Editing a nanobody against a DUF6362 domain protein

Target, a DUF6362 domain-containing protein from Rhodobacterales: MTDWTPDLVEERLAEAAFVLKRLPEPRRQGYFSTWPEMVYSFADKVGQEPRPMRVLPSPLAISRMEETLTWTACLEPIDGKIVWMKAHGERWKEICWAVGLQRSAAHQHWQFGISVIALTLNRRRFNRNMSKRRVIELAAGA

Starting nanobody: QVQLQESGGGLVQAGGSLRLSCAASGNTSGIYIIGWYRQAPGKEREFVAAILSRDITLYADSVKGRFTISRDNAKNTVYLQMNSLKPEDTAVYYCASQGERYWGQGTQVTVSS

Folding the sequences together gives this model.
């Protein structure tokens, strides 16, 4: 049984984005059609790969990806978008442009989103009136 | 910034083996996945293999069963063991981080019949 740290959450999100990008086109599209709108713009980038991927991820890799794809449901749309763009490997310049925030603000939203996921996975309570800074500290120090 | 450096390419006879290395240096914070890609003359670059967390691996169908990817975290190095090499495996092999943002300069693998 593993306590979820922000680093472990980030690692699993990166893994999920990597596996999803390498699924055959029909299966990839099925996952995107059921996602929230903020993930839809991320999915458009992934779905524009020029050719079909000839990769058959193991059932374990697919199962882990499917679990991870549900994690951003607890986030506000802007936080989910930043989290998924970062997981996909987008540069901070491009993330900032896409969401209309400066680097420091976008980075704080990202840290907050990762922290909320970690706290939620650990079934740890936090007050929704807490500042983003306090939530980030709670997830890091837990 | 991250630097990726491939090594281990060369000339080998069909049926032979090579082991490629991809060493990562610099600020590797936030880099969780290193993948291998290859590009043959006149063809587009294609995915070969990647190693994910907890040693979960992905392989292109064309190399599955012949290639094995592994990682030595102490050395920040990812390896590609290539066995039963065929002439169609001839290509420049590249390693890249997740998101294909950081790339090595490539290493030539030539498989002669």
């Amino acid at each position: 049984m593993t306590d979820w740290t922000p680093d472990l959450v980030e690692e699993r999100l990166a893994e999920a984005a990597f596996v999803l990008k390498r699924l055959p086109e029909p299966r990839r599209q099925g996952y995107f059609s059921t996602w929230p709108e903020m993930v839809y713009s991320f999915a458009d980038k992934v779905g524009q790969e020029p050719r079909p991927m000839r990769v058959l991820p193991s059932p374990l890799a697919i199962s882990r990806m499917e679990e991870t794809l549900t994690w951003t449901a607890c986030l506000e749309p802007i936080d989910g978008k930043i989290v998924w763009m970062k997981a996909h490997g987008e540069r901070w310049k491009e993330i900032c442009w896409a969401v209309g925030l400066q680097r420091s603000a976008a980075h704080q939203h990202w840290q907050f989103g990762i922290s909320v996921i970690a706290l939620t996975l650990n079934r740890r309570r936090f007050n929704r009136n807490m500042s983003k800074r306090r939530v980030i500290e709670l997830a890091a120090g837990a | 910034q991250v630097q990726l450096q491939e090594s281990g390419g060369g000339l080998v006879q069909a049926g032979g083996s090579l082991r490629l290395s991809c060493a990562a240096s610099g600020n590797t914070s936030g880099i969780y996945i290193i993948g291998w890609y290859r590009q043959a003359p006149g063809k587009e670059r294609e995915f070969v293999a990647a190693i994910l967390s907890r040693d979960i691996t992905l392989y292109a169908d064309s190399v599955k069963g012949r290639f094995t990817i592994s990682r030595d975290n102490a050395k920040n190095t990812v390896y590609l063991q290539m066995n039963s090499l065929k002439p169609e495996d001839t290509a420049v092999y590249y390693c890249a981080s997740q998101g294909e943002r950081y790339w090595g300069q490539g290493t030539q693998v030539t498989v002669s019949s």

The site was a set of helices and neighboring loops. On the target, acidic E10, E11 and E15 lay near the aromatic F18, with basic K21, R22, R64 and R91 around them. The nanobody met this surface with all three CDRs and some framework residues. Numbering runs sequentially along each chain, without an antibody scheme. All structures and binding effects here were computed, and none was measured.

The first mutant was S29F/Y32F, in CDR1. S29 had no steady target contact, while Y32 rested against target E10 and E11 and hydrogen-bonded to E10. Predicted affinity was lower than for the starting design, which remained the baseline. F29 found no lasting partner, and F32 kept the packing but lost the hydrogen bond, a plausible cause.

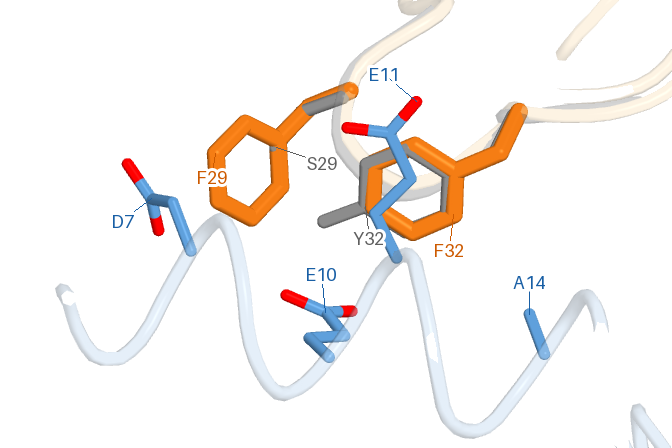
S29F/Y32F with target D7, E10, E11 and A14; in close-ups, old side chains are gray, new ones orange and target residues blue. These views use one predicted model apiece and draw its polar contacts as dashes; the description keeps to bonds found in a majority of the models.

Y32F alone removed just the hydroxyl from the ring that touched target E10 and E11. This edit was expected to hurt. The ring still packed against both glutamates, so the lost bond to E10 probably mattered: a bare phenyl ring offers a carboxylate little.

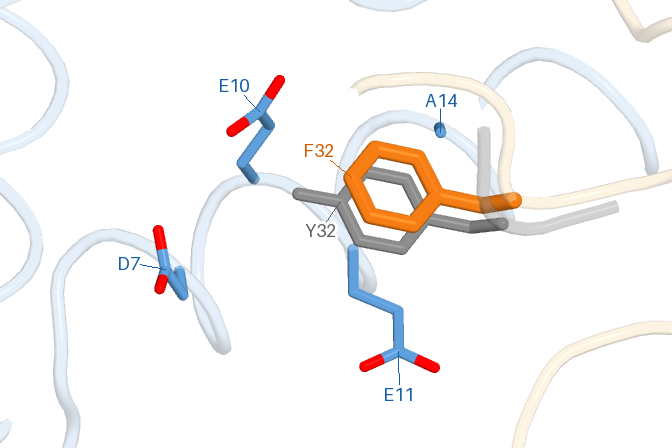
Y32F beside target D7, E10, E11 and A14.

L52Y/I56Q changed two aliphatic CDR2 residues. L52 had lain against target E15 and F18, and I56 against L60 and R64. The mutant was expected to be a much weaker binder. It had no reliable pose, so extra bulk at 52 and added polarity at 56 were only suspects.

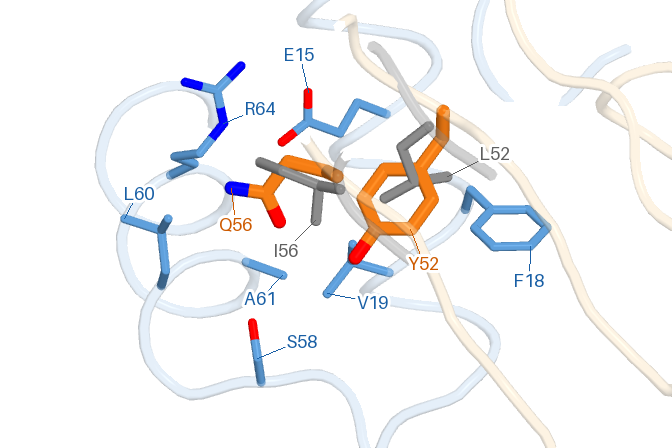
L52Y/I56Q among target E15, F18, L60 and R64.

Y32W/S53I replaced the tyrosine bonded to target E10 and a CDR2 serine that touched E11 and hydrogen-bonded to E15 and R64. Predicted affinity was far lower. W32 packed against E10, E11 and A14 and bonded to E11 instead of E10, while I53 touched E11 and E15 without any hydrogen bond. Putting a greasy side chain among carboxylates may have been costly, though the edits were not separated.

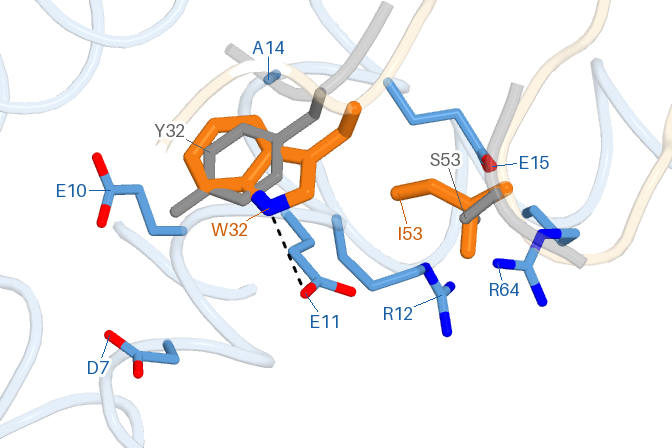
Y32W/S53I near target E10, E11, A14, E15 and R64.

Next came L58F/R101G. L58, in CDR2, had leaned on target F18, and R101, in CDR3, had touched the like-charged R91. Together the edits were expected to hurt badly. No dependable pose emerged, leaving no contacts to show which was responsible.

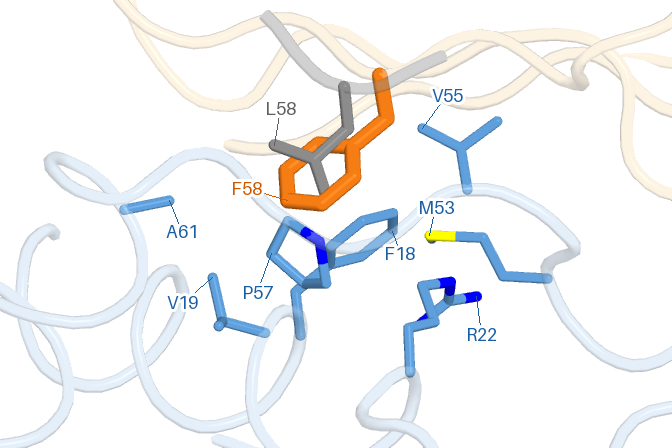
L58F with target F18, R22, V55 and P57.

S53E/R101W altered the serine bonded to target E15 and R64 along with the arginine beside R91. The result was expected to be a far weaker binder. The nanobody took a different pose, with W101 against target L23 and M65 and bonded to E66, and E53 only grazing L69, T72 and A73. Charge repulsion at 53 may have helped dislodge it.

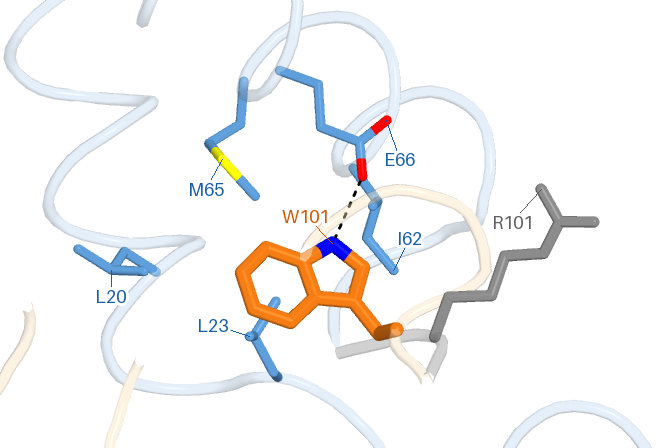
R101W near target L23, M65 and E66, with the old binder laid onto the new pose.

S53D changed only that serine, which sat by target E11, E15 and R64. Predicted affinity was much lower, and the model could not place the nanobody with confidence. Aspartate would have put a negative charge beside two glutamates, and the nearby arginine apparently could not compensate.

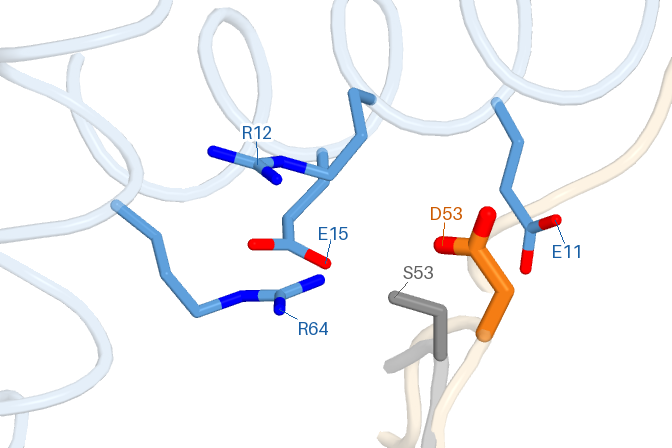
S53D laid onto the earlier design's pose, by target E11, R12, E15 and R64.

R54Q edited a CDR2 arginine that only brushed target R64. Predicted affinity was about the same. Q54 hydrogen-bonded to R64, but a bond at what seemed to be the rim may gain little over one with water. The starting design stayed the baseline.

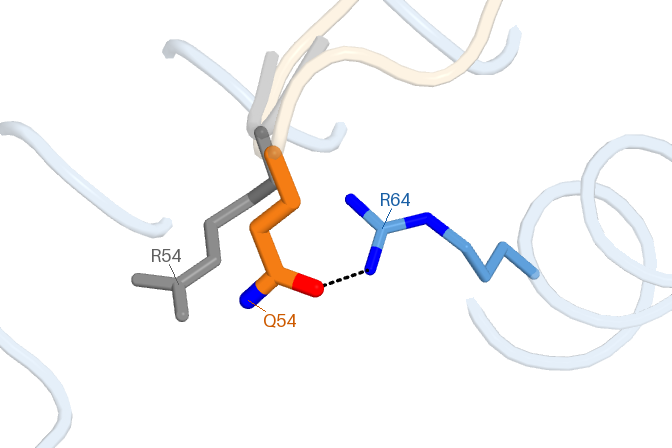
R54Q next to target R64.

In S53G/R101Y, the serine bonded to target E15 and R64 and the arginine touching R91 were both replaced. This pair was expected to hurt. G53 made only faint contact with E11, and Y101 with G89 and R91. Elsewhere, binder R54 and D55 gained salt bridges to E11 and R64, while F47 lost contact with R22. The new bridges perhaps failed to repay the missing serine bonds.

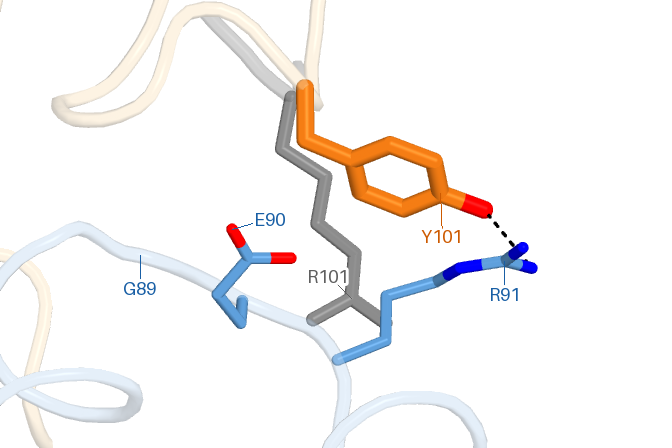
R101Y beside target G89, E90 and R91.

Y32R swapped the tyrosine that packed against target E10 and E11 and bonded to E10. The mutant was expected to be a stronger binder and became the baseline. R32 formed salt bridges with D7 and E10 and packed against E10 and A14. A long, positive side chain likely suited this acidic helix face better than a neutral ring. Binder I33 also reached A14, I56 reached E15 and D55 paired with R64, though S53 stopped packing against E11.

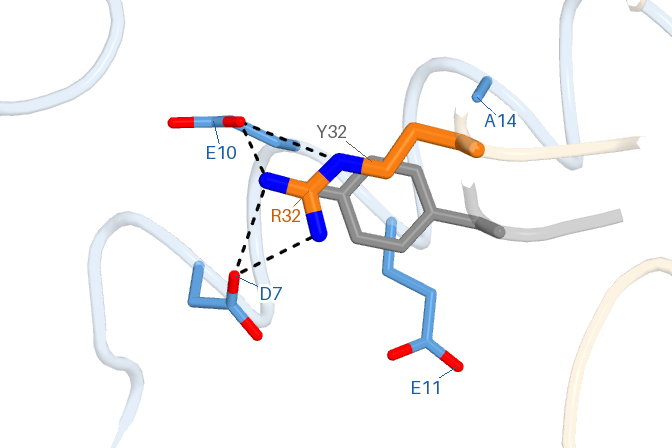
Y32R facing target D7, E10, E11 and A14.

On the Y32R baseline, Q98G removed a CDR3 side chain that lay against target F18 and G89. It was expected to hurt severely, and no trustworthy pose was found. Glycine would both remove that packing and loosen the loop, and either could explain the drop.

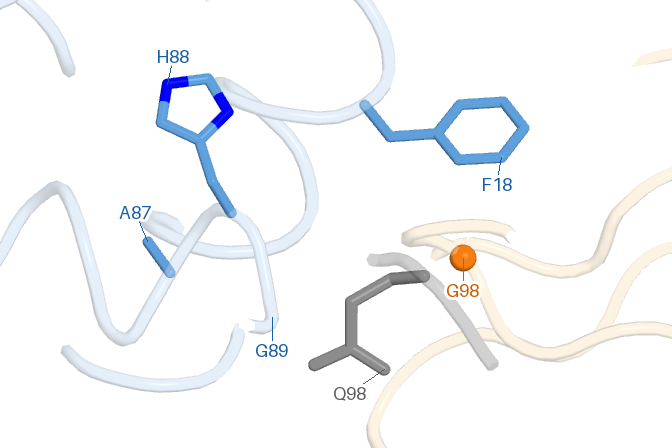
Q98G with target F18, A87, H88 and G89.

L58E put a carboxylate in place of the leucine then touching target F18 and P57. Predicted affinity was higher, making Y32R/L58E the baseline. Binder E58 gave up F18 but packed against target P57 and S58, hydrogen-bonding to both the side chain and backbone of that serine. The loop evidently offered donors that leucine could not use. Binder S53 also packed against E11 and E15, and R54 paired with D7, while the backbone bond between binder D61 and target R54 disappeared.

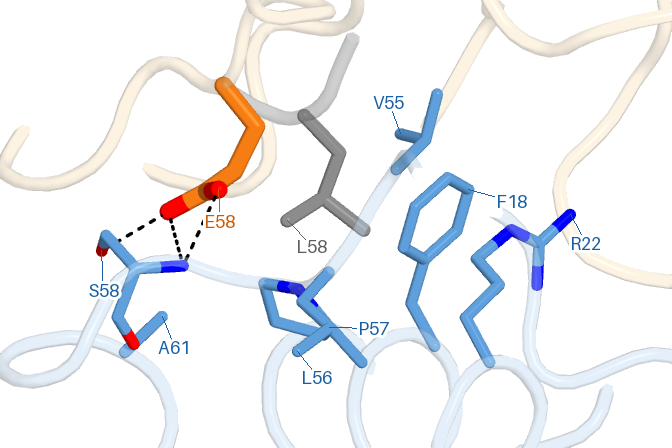
L58E near target F18, P57 and S58.

I56V shortened the isoleucine nestled against target E15, L60, A61 and R64. It was expected to make little difference and was not kept. V56 held on to E15 and R64 but no longer reached L60 or A61, suggesting those outer contacts were worth little.

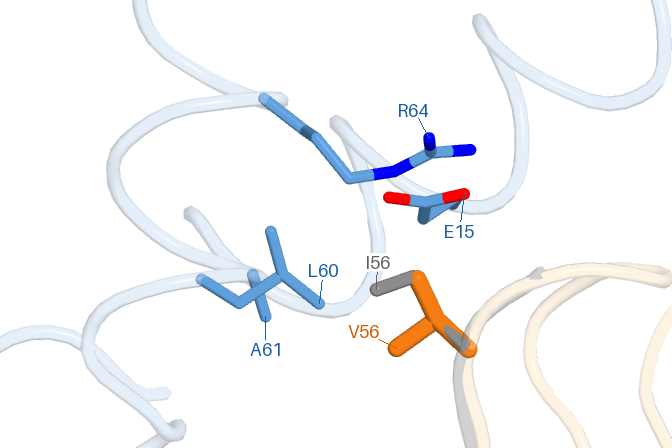
I56V among target E15, L60, A61 and R64.

I31L/Q98G combined an edit at a CDR1 residue with no steady target contact and removal of the glutamine, which by now touched only target G89. Predicted affinity was far lower, with no credible pose. Q98G had done the same alone, so I31L offered no visible rescue.

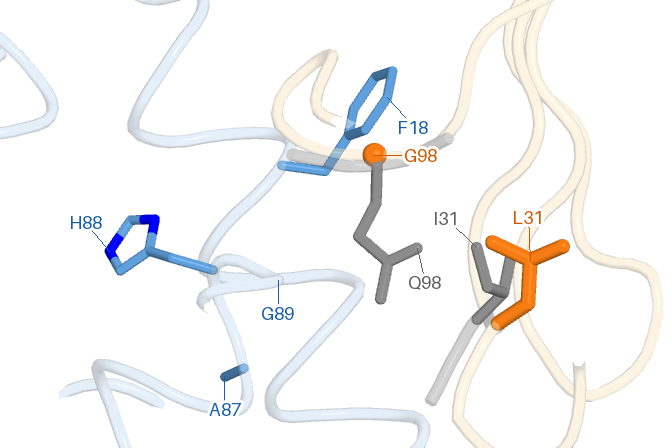
I31L/Q98G laid onto the earlier design's pose, with target F18, H88 and G89.

S53G/Y102L took away the serine that packed against target E11 and E15 and bonded to E15, and replaced a CDR3 tyrosine that just grazed R91. This mutant was expected to bind much more weakly. Its placement was uncertain. Losing the serine fitted the earlier results, but Y102L could also have contributed.

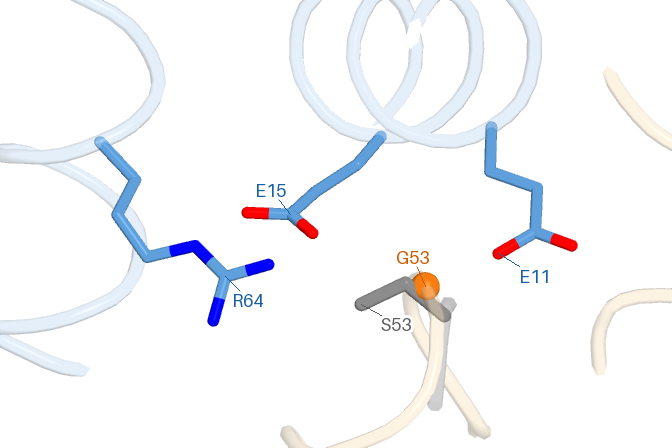
S53G beside target E11, E15 and R64.

G99N/E100D changed adjacent CDR3 residues. G99 had only skimmed target K21 and H88, and E100 had a salt bridge with R22. The pair was expected to help and joined Y32R/L58E in the baseline. N99 packed against H88, bonded to the backbone of G89 and used its own backbone to bond to K21. D100 bridged both K21 and R22 and touched P52. Binder Q98 gained a backbone bond to R22 and W103 met P52, while Q98 left G89 and F47 left F18. The loop seemed to fit the basic patch better, though neither edit could be credited alone.

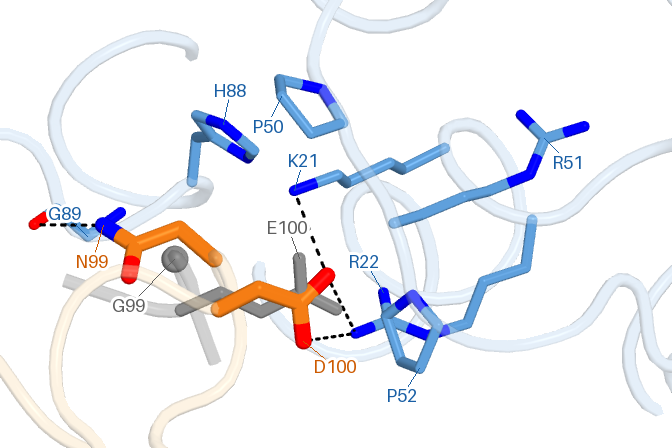
G99N/E100D with target K21, R22, P52, H88 and G89.

S53R placed a positive charge where the serine touched target E11 and bonded to E15. Predicted affinity was much lower, and the model settled on no convincing pose. Although the charge complemented the glutamates, arginine was probably too large for the spot, and it would also have neighbored target R12 and R64.

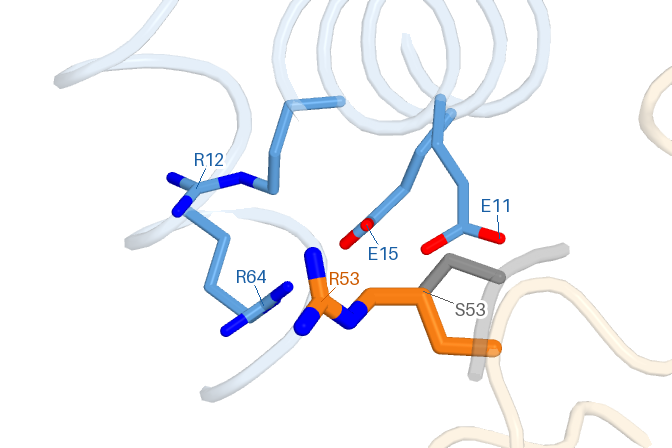
S53R laid among target E11, R12, E15 and R64.

I56Y introduced a ring where the isoleucine packed against target E15, L60 and R64. The edit was expected to hurt greatly. Y56 touched L60, A61 and R64 and hydrogen-bonded to target S58 and the backbone of A61. However, binder E58 lost its packing against target S58 and its bond to that backbone, and S53 lost packing against E15. The bulky ring likely made its contacts at its neighbors' expense.

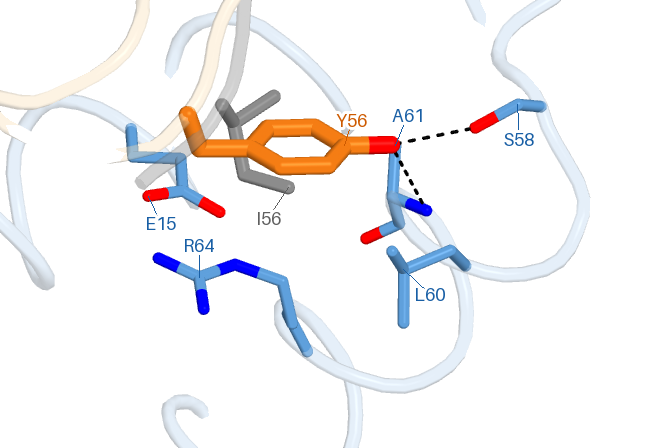
I56Y near target E15, S58, L60, A61 and R64.

The best design overall was Y32R/L58E/G99N/E100D. It had a confidently modelled interface and was expected to be a much stronger binder than the start.

Final nanobody: QVQLQESGGGLVQAGGSLRLSCAASGNTSGIRIIGWYRQAPGKEREFVAAILSRDITEYADSVKGRFTISRDNAKNTVYLQMNSLKPEDTAVYYCASQNDRYWGQGTQVTVSS

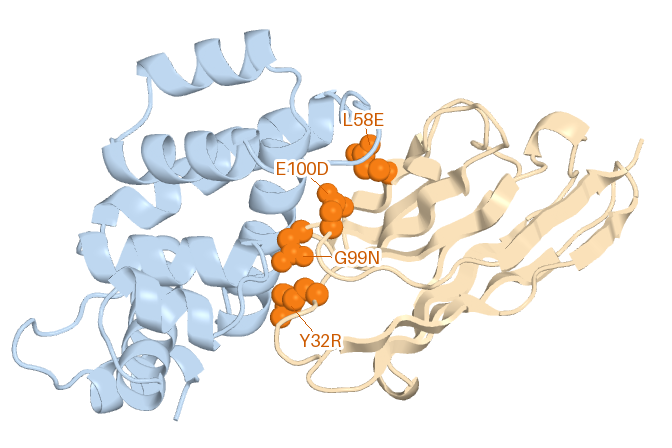
The whole final complex, with the target pale blue, the binder pale orange and side chains that differ from the start as orange spheres.

For this target, the predictions favored matching each charged patch with its opposite. The acidic face took arginine at binder position 32, paired with D7 and E10, with binder R54 and R71 bridging to E11. Target K21 and R22 took aspartate at 100, tested together with asparagine at 99, which reached H88 and G89. Glutamate at 58 suited the hydrogen-bond donors of target S58. Between these polar contacts, binder I33 and L52 covered target F18.

The predictions also favored keeping a small hydroxyl at 53 beside target E15, a compact aliphatic side chain at 56 (isoleucine or valine), and glutamine rather than glycine at 98. They argued against a charged residue at 53, a bulky ring at 56 and a ring with no polar group at 32. Every mutant that changed 53 had lower predicted affinity, though only aspartate and arginine were tried alone. Position 101 was never edited alone, so its preference remained open.